Designing a minibinder against a nucleotidyltransferase domain

We start with a 67-residue minibinder that lays two helices across its target, a nucleotidyltransferase domain-containing protein from Bacillota. Every structure and binding outcome here is a computed prediction, with no experiment behind it.

The target, possibly one domain of the full protein: MIDMQQKEALEAIKRIVIKHLRDTGARVYLFGSWVRGEQQHSSDIDVGVWYEYPLPSGTLSYLREALEESTIPYTVDLVDLTRTNSDFRESVFKEGKLWNA

The starting design: SPEEELQAFKRKWEGYYNNSLQDIERLKARKAAGLGTEEDALDIPALEQAAAVIRRIIERREREAAQ

In silico complex, binder last:
Amino acid sequence: MIDMQQKEALEAIKRIVIKHLRDTGARVYLFGSWVRGEQQHSSDIDVGVWYEYPLPSGTLSYLREALEESTIPYTVDLVDLTRTNSDFRESVFKEGKLWNA
Amino acid sequence: SPEEELQAFKRKWEGYYNNSLQDIERLKARKAAGLGTEEDALDIPALEQAAAVIRRIIERREREAAQ
Repeated sequence: MIDMQQKEALEAIKRIVIKHLRDTGARVYLFGSWVRGEQQHSSDIDVGVWYEYPLPSGTLSYLREALEESTIPYTVDLVDLTRTNSDFRESVFKEGKLWNA
Repeated sequence: SPEEELQAFKRKWEGYYNNSLQDIERLKARKAAGLGTEEDALDIPALEQAAAVIRRIIERREREAAQ
């Protein structure tokens, strides 16, 4: 079950991620335990990014920096799904929650 | 059963982990042989991060099952 502070943290993370990927056409997925409400208080938040066209240089690095410098009390694992193994990527597409509908 | 669900989860996610490690090993060997590409330099860190995330997901699921 997700509490109000966790929900606010997810919304804050989502806003940061969507802002940095705006107009890129990238798809953003929440995956891992936070999708099903099975997270522990210290659980990392797993976020995957898939893009069909190359992102502007430095986009993911700036996004990681913005998440690390935020006041959000969770570690965000930002995964570049485009460059990962296809089996893993497909599992995220199937079981994850698309954030930027 | 909970134990069967855990083992099915581990089998699947350990597969993702192992496939990522094999890709990393292949790309690093190619780089060491002087045959690497610029794309390999971007792919290796992405695969390493994915492997680390997959490992944490497996370990967390194991801890939860033990409680």

On the binder's first helix, Trp13 and Tyr16 rest against target Phe88, while Lys12 pairs with target Glu95. The second helix runs from target Arg83, held by binder Glu39 and Asp43, past target Phe31 and Val79, to the target loop around Glu38. Each candidate makes one swap in the baseline, the best binder so far.

1. We begin with Glu39→Gln on the second helix, where the glutamate forms a salt bridge with target Arg83. Engineered into the baseline, the swap loosens predicted binding. Glutamine only grazes the arginine, and although binder Ser20 gains a hydrogen bond to target Asn85, we keep the glutamate. The lost pairing may contribute, but one swap cannot show that charge is the cause.

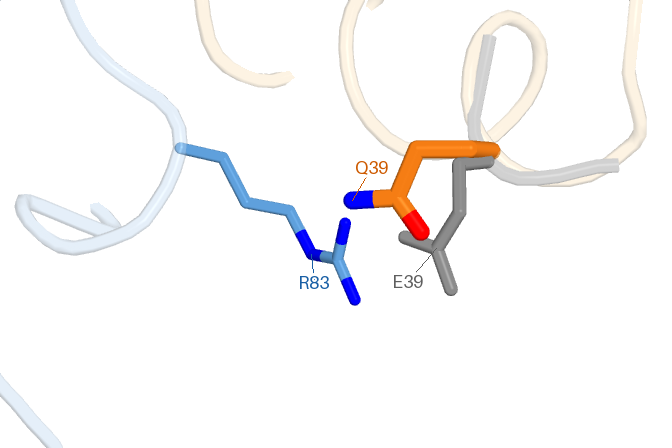
Glu39→Gln beside target Arg83, with the old side chain gray, the new one orange and target residues blue. Only one of the repeated predictions is pictured each time, with dashes for its possible hydrogen bonds; some don't hold up in repeat predictions, and the text doesn't count them.

2. Tyr16→Lys replaces a first-helix ring lying against target Asp87, Phe88 and Ser91. The computed outcome is a large loss of binding. Lysine still reaches Asp87 and hydrogen-bonds to Ser91, but it leaves Phe88. New polar contacts apparently cannot make up for separating two aromatic rings.

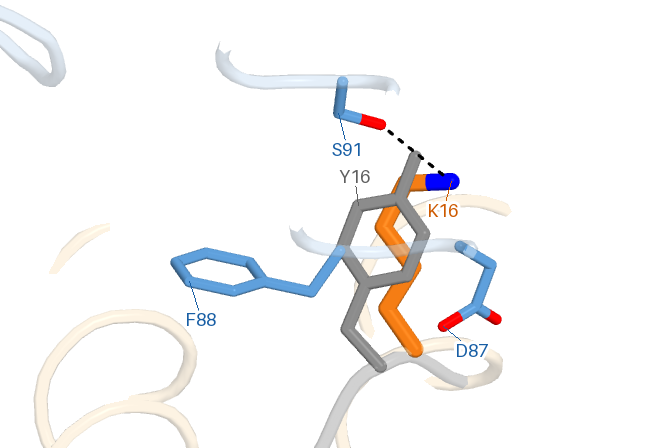
Tyr16→Lys with target Asp87, Phe88 and Ser91.

3. Near the end of the second helix, Glu64→Arg changes a residue that sits close to target Glu38. With this swap, affinity is predicted to increase. Arginine lies along Glu38 and hydrogen-bonds to its backbone, so a repulsion between two acids has probably become an attraction. Arg64 joins the baseline.

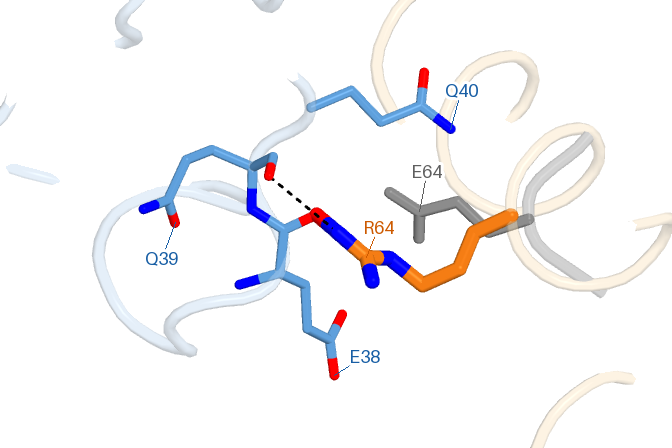
Glu64→Arg with target Glu38, Gln39 and Gln40.

4. Asn19→His alters a first-helix residue that just brushes target Asn85 and Asp87. With histidine in place, the modelled binder appears to match the baseline. Histidine hydrogen-bonds to Asp87, and binder Tyr16 to target Ser91, but such bonds may do little more than replace bonds to water. Asparagine stays.

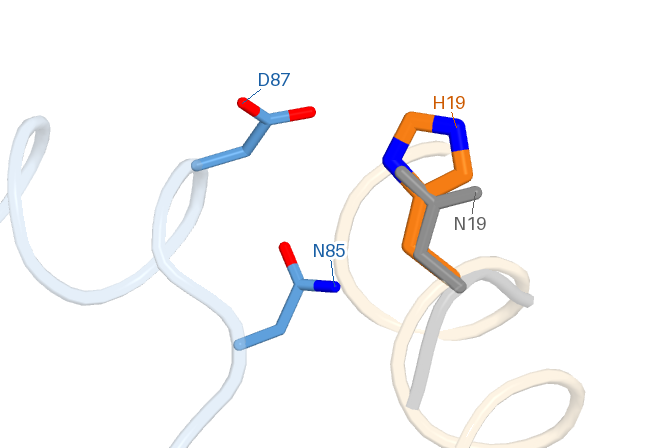
Asn19→His with target Asn85 and Asp87.

5. Next comes Arg61→Gln, at a second-helix position in faint contact with target Glu38. The binder's predicted hold on the target is essentially unchanged. Glutamine only skims target Arg36 and Glu38, suggesting that neither side chain contributes much. We keep arginine.

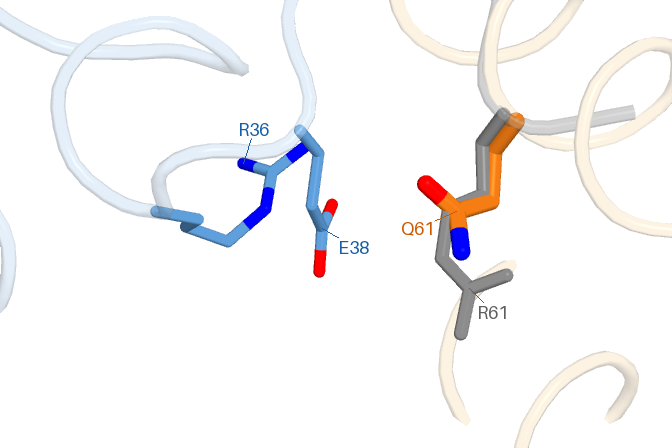
Arg61→Gln with target Arg36 and Glu38.

6. Ala50→Leu enlarges a second-helix residue nestled against target Thr84 and Phe88. With leucine installed, the candidate is expected to be a far inferior binder. It touches the same two residues, while binder Ser20 gains a hydrogen bond to target Asn85. Those contacts do not explain the drop; the space may simply be too tight for much more than a methyl group.

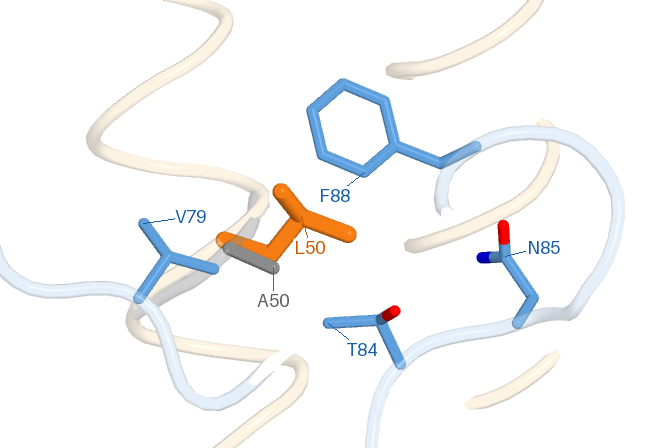
Ala50→Leu among target Val79, Thr84, Asn85 and Phe88.

7. One turn along, Ile54→Gln puts a polar side chain where isoleucine meets target Phe88. Built into the baseline, the swap preserves predicted binding. Glutamine still leans on the ring, which may be enough, even though binder Asp23, Gln49 and Ala50 lose contacts elsewhere. Isoleucine stays.

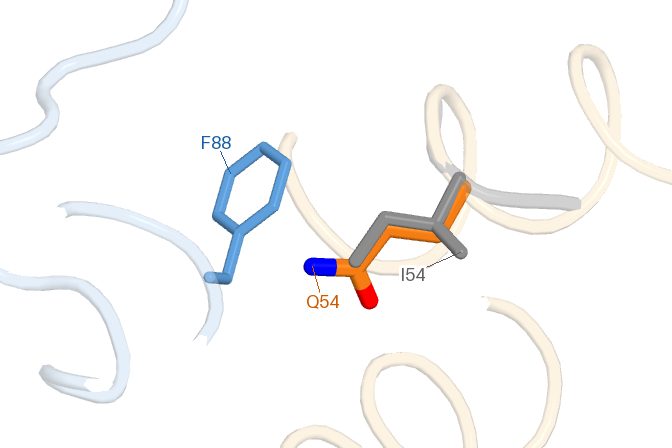
Ile54→Gln beside target Phe88.

8. Val53→Ala trims a second-helix residue seated among target Phe31, Asp77 and Val79. The modelled result is a loss of binding. Alanine hardly reaches Asp77 and Val79 and misses Phe31, while binder Gln49 loses its hydrogen bond to the backbone of target Leu78. Valine's branches probably fill space that alanine leaves empty.

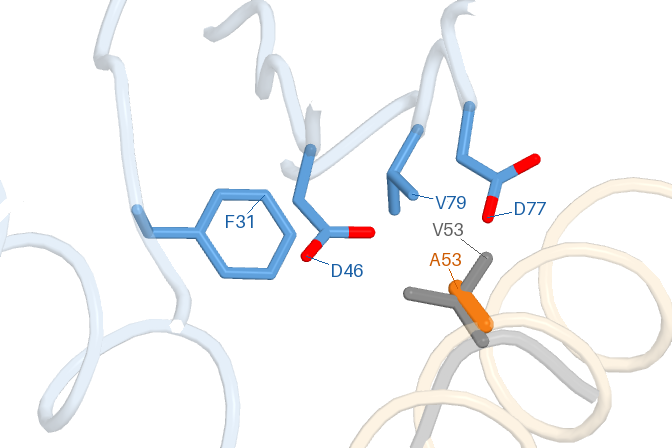
Val53→Ala among target Phe31, Asp46, Asp77 and Val79.

9. We return to Tyr16→Lys, now with Arg64 in the binder, again replacing the ring against target Asp87, Phe88 and Ser91. Affinity is expected to decrease. Lysine once more hydrogen-bonds to Ser91 and abandons Phe88, and binder Val53 and Ile57 lose some packing too. Seeing this in both backgrounds strengthens the case for a ring here.

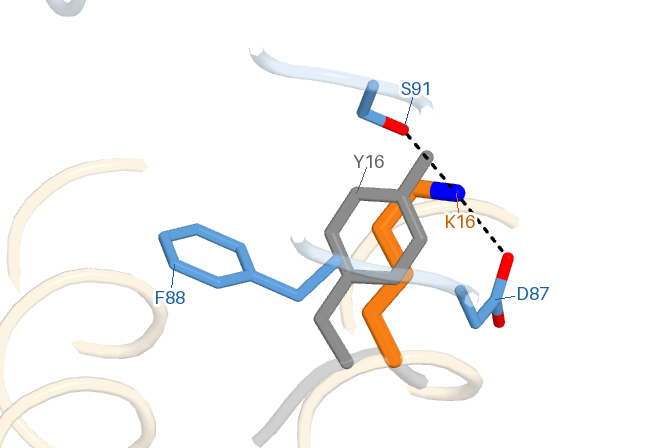
Tyr16→Lys next to target Asp87, Phe88 and Ser91.

10. Phe9→Met changes a first-helix residue that only grazes target Arg36. With methionine in place, the binder is predicted to underperform the baseline. Methionine makes no lasting contact with the target, so very little direct interaction has changed. Perhaps the ring helps support the binder's own fold, but the contacts cannot tell us.

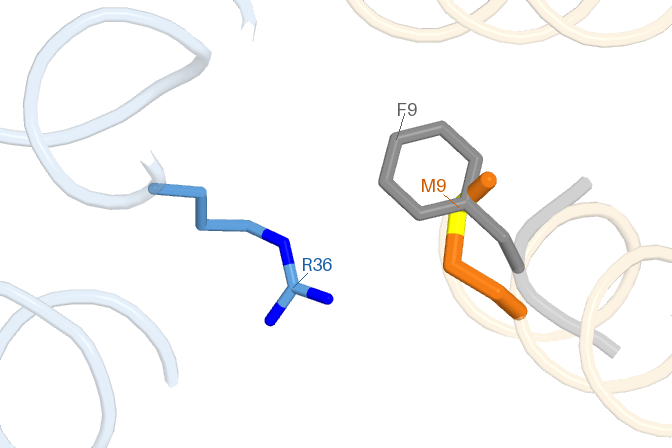
Phe9→Met near target Arg36.

11. Arg56→Tyr replaces a second-helix arginine that forms salt bridges with target Asp44 and Asp77. The binder's computed hold loosens. Tyrosine merely brushes Asp44, and binder Arg64 loses its hydrogen bond to the backbone of target Glu38. The cost could come from accommodating a bulky ring as well as from the lost bridges.

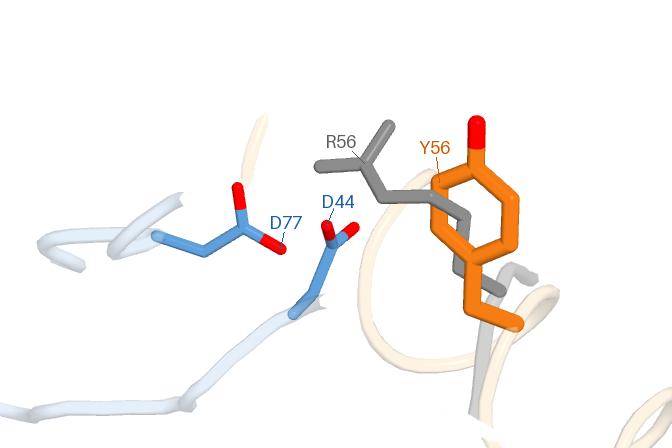
Arg56→Tyr with target Asp44 and Asp77.

12. Leu47→Ile moves the branch point of a second-helix side chain resting on target Thr84. With isoleucine installed, we have an equivalent binder by prediction. It touches target Arg83 and Thr84 only lightly, while binder Tyr16 gains a hydrogen bond to target Ser91. The exact shape here seems to matter little, and leucine stays.

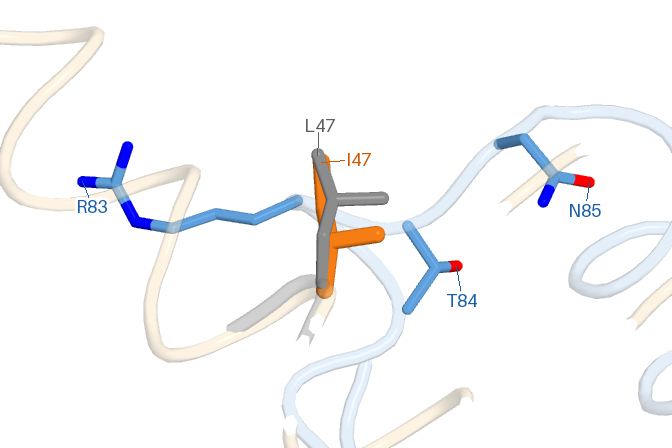
Leu47→Ile with target Arg83, Thr84 and Asn85.

13. Tyr16→Phe removes the hydroxyl from the ring facing target Asp87, Phe88 and Ser91. Introduced into the baseline, the swap tightens predicted binding. Phenylalanine keeps the same partners, so contacts alone do not explain the gain. It plausibly retains the aromatic packing that lysine lacks, without the cost of partly burying a hydroxyl. We carry Phe16 forward.

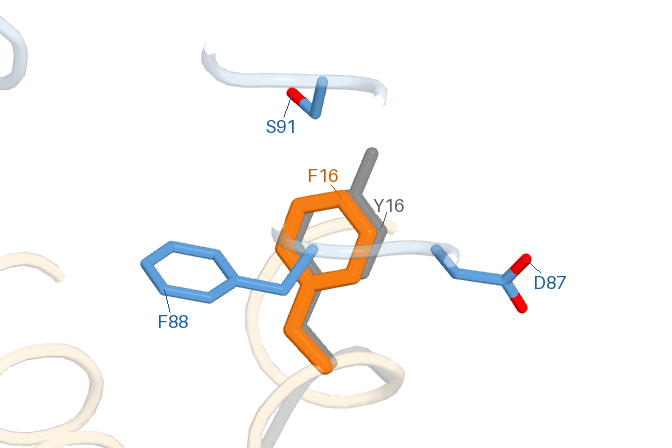
Tyr16→Phe with target Asp87, Phe88 and Ser91.

14. Asp40→Glu lengthens a second-helix acid that has no persistent contact with the target. The computed outcome is no real change in binding. Glutamate finds no partner either, as we might expect for a conservative swap away from the interface. Aspartate stays.

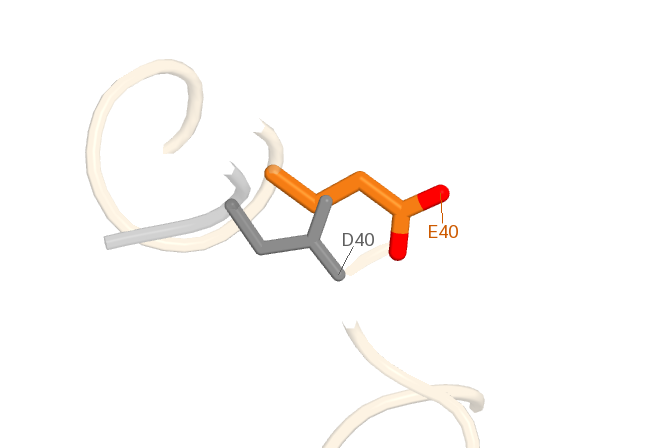
Asp40→Glu, with no target residue close enough to draw.

15. Phe9→Trp puts a larger ring where phenylalanine skims target Arg36. Predicted affinity stays put. Tryptophan also just grazes Arg36, while binder Arg61 gains contact with that residue and a salt bridge to target Glu38, without net benefit. Taken with methionine, this suggests that position 9 prefers an aromatic residue. We keep phenylalanine.

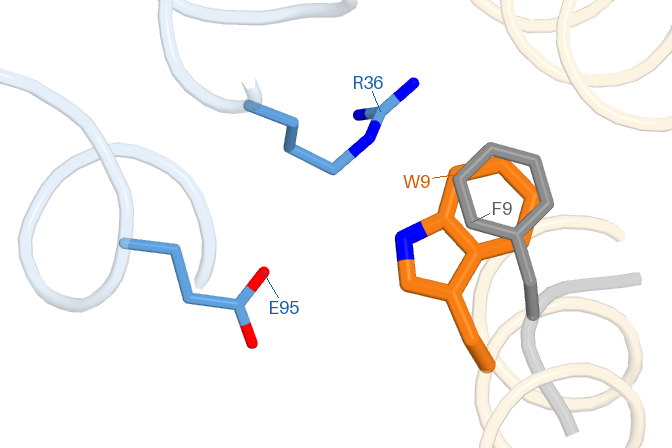
Phe9→Trp with target Arg36 and Glu95.

16. Arg56→His revisits the arginine bridging target Asp44 and Asp77. With histidine in place, the modelled binder appears level with the baseline. Histidine scarcely reaches either acid, so the bridges look dispensable, at least in this background. Tyrosine's penalty may therefore owe more to its size or the contact lost elsewhere. Arginine stays.

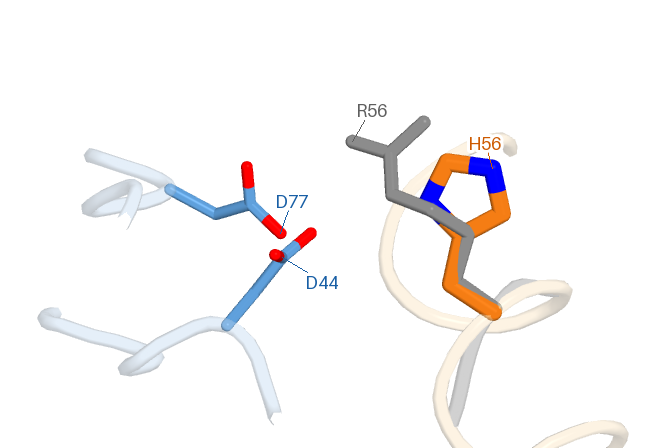
Arg56→His with target Asp44 and Asp77.

17. Glu39→Leu puts a hydrophobic side chain in place of the acid paired with target Arg83. The binder's predicted grip weakens. Leucine makes only glancing contact with the arginine, and binder Val53 loses touch with target Phe31. A greasy group may be poorly suited to this charged neighborhood.

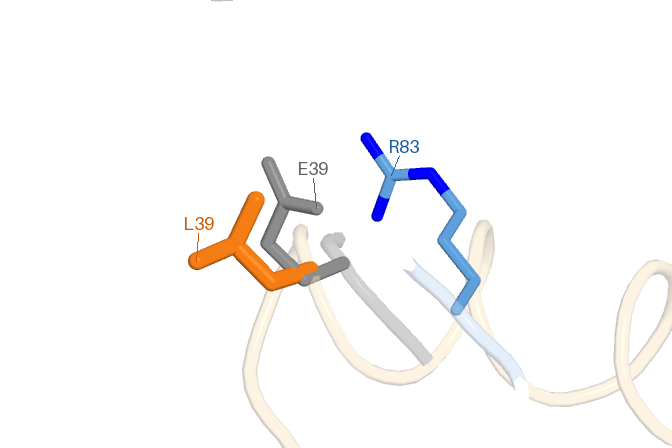
Glu39→Leu beside target Arg83.

18. Glu39→Lys reverses the charge of that same partner of target Arg83. With lysine installed, the candidate is predicted to bind about equally well. Lysine hardly touches the arginine, much like glutamine and leucine, so the missing salt bridge cannot by itself explain their losses. Perhaps either charge suits this spot on the helix, though the contacts leave that open. Glutamate stays.

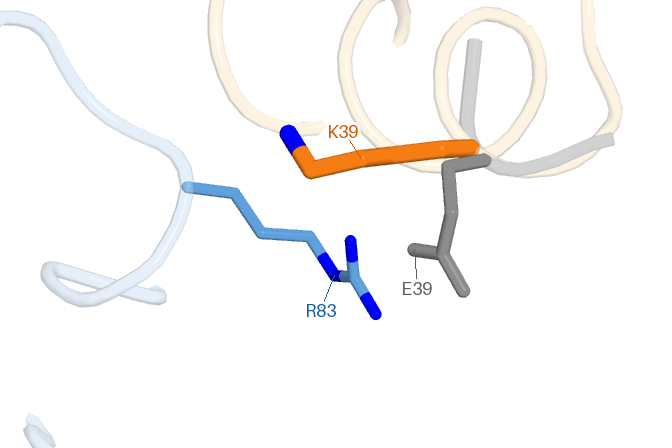
Glu39→Lys beside target Arg83.

19. Asp23→Ser shortens a first-helix residue that hydrogen-bonds to target Asn85. Engineered into the baseline, the swap tightens computed binding. Serine keeps that bond, and the backbone of binder Asn19 gains one to Asn85, although binder Ala50 loses contact with target Thr84. A smaller, neutral side chain may let Asn85 settle closer to the helix. Ser23 joins the baseline.

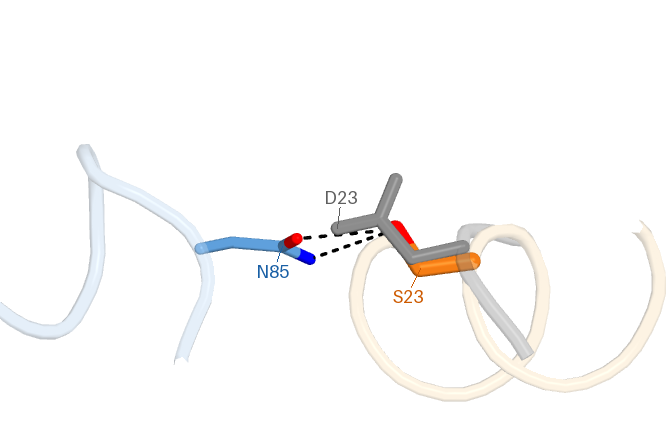
Asp23→Ser beside target Asn85.

The best design overall combines Tyr16→Phe, Asp23→Ser and Glu64→Arg. It is predicted to bind far better than the starting design, and its interface is modelled with confidence.

The final design: SPEEELQAFKRKWEGFYNNSLQSIERLKARKAAGLGTEEDALDIPALEQAAAVIRRIIERRERRAAQ

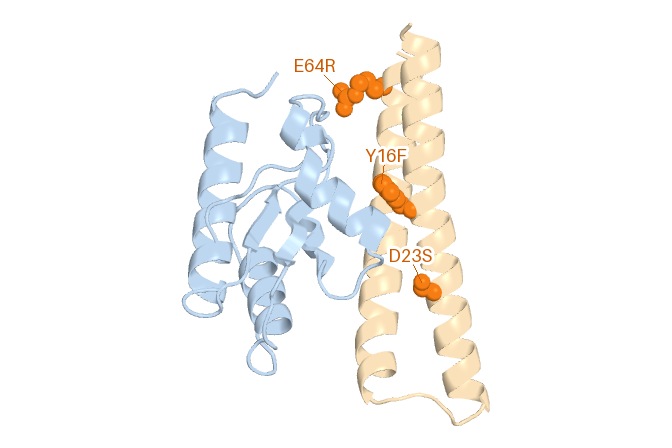
The final complex, with the target pale blue, the binder pale orange and the side chains changed by Tyr16→Phe, Asp23→Ser and Glu64→Arg as orange spheres.

So what does this target want? The predictions favor a hydrophobic center, with binder Trp13, Phe16 and Ile54 around target Phe88, and binder Val53 and Ile57 against target Phe31. Position 16 does best with a plain aromatic ring, position 53 prefers valine's bulk to alanine, and position 50 prefers to stay small. Position 54 tolerates glutamine.

Around that center, they favor a small, neutral hydrogen-bonding residue at binder position 23 for target Asn85, and arginine at 64 for target Glu38. Salt bridges link binder Lys12 to target Glu95, binder Glu39 and Asp43 to target Arg83, binder Arg56 to target Asp44 and Asp77, and binder Arg60 to target Asp46. Not all look essential, since lysine at 39 and histidine at 56 are each tolerated, and the other bridges are untested.

In the binder, the predictions argue most strongly against lysine at 16 and leucine at 50. They also disfavor alanine at 53, methionine in place of a ring at 9, tyrosine at 56, glutamine or leucine at 39, and an acid at 64 facing the target's own.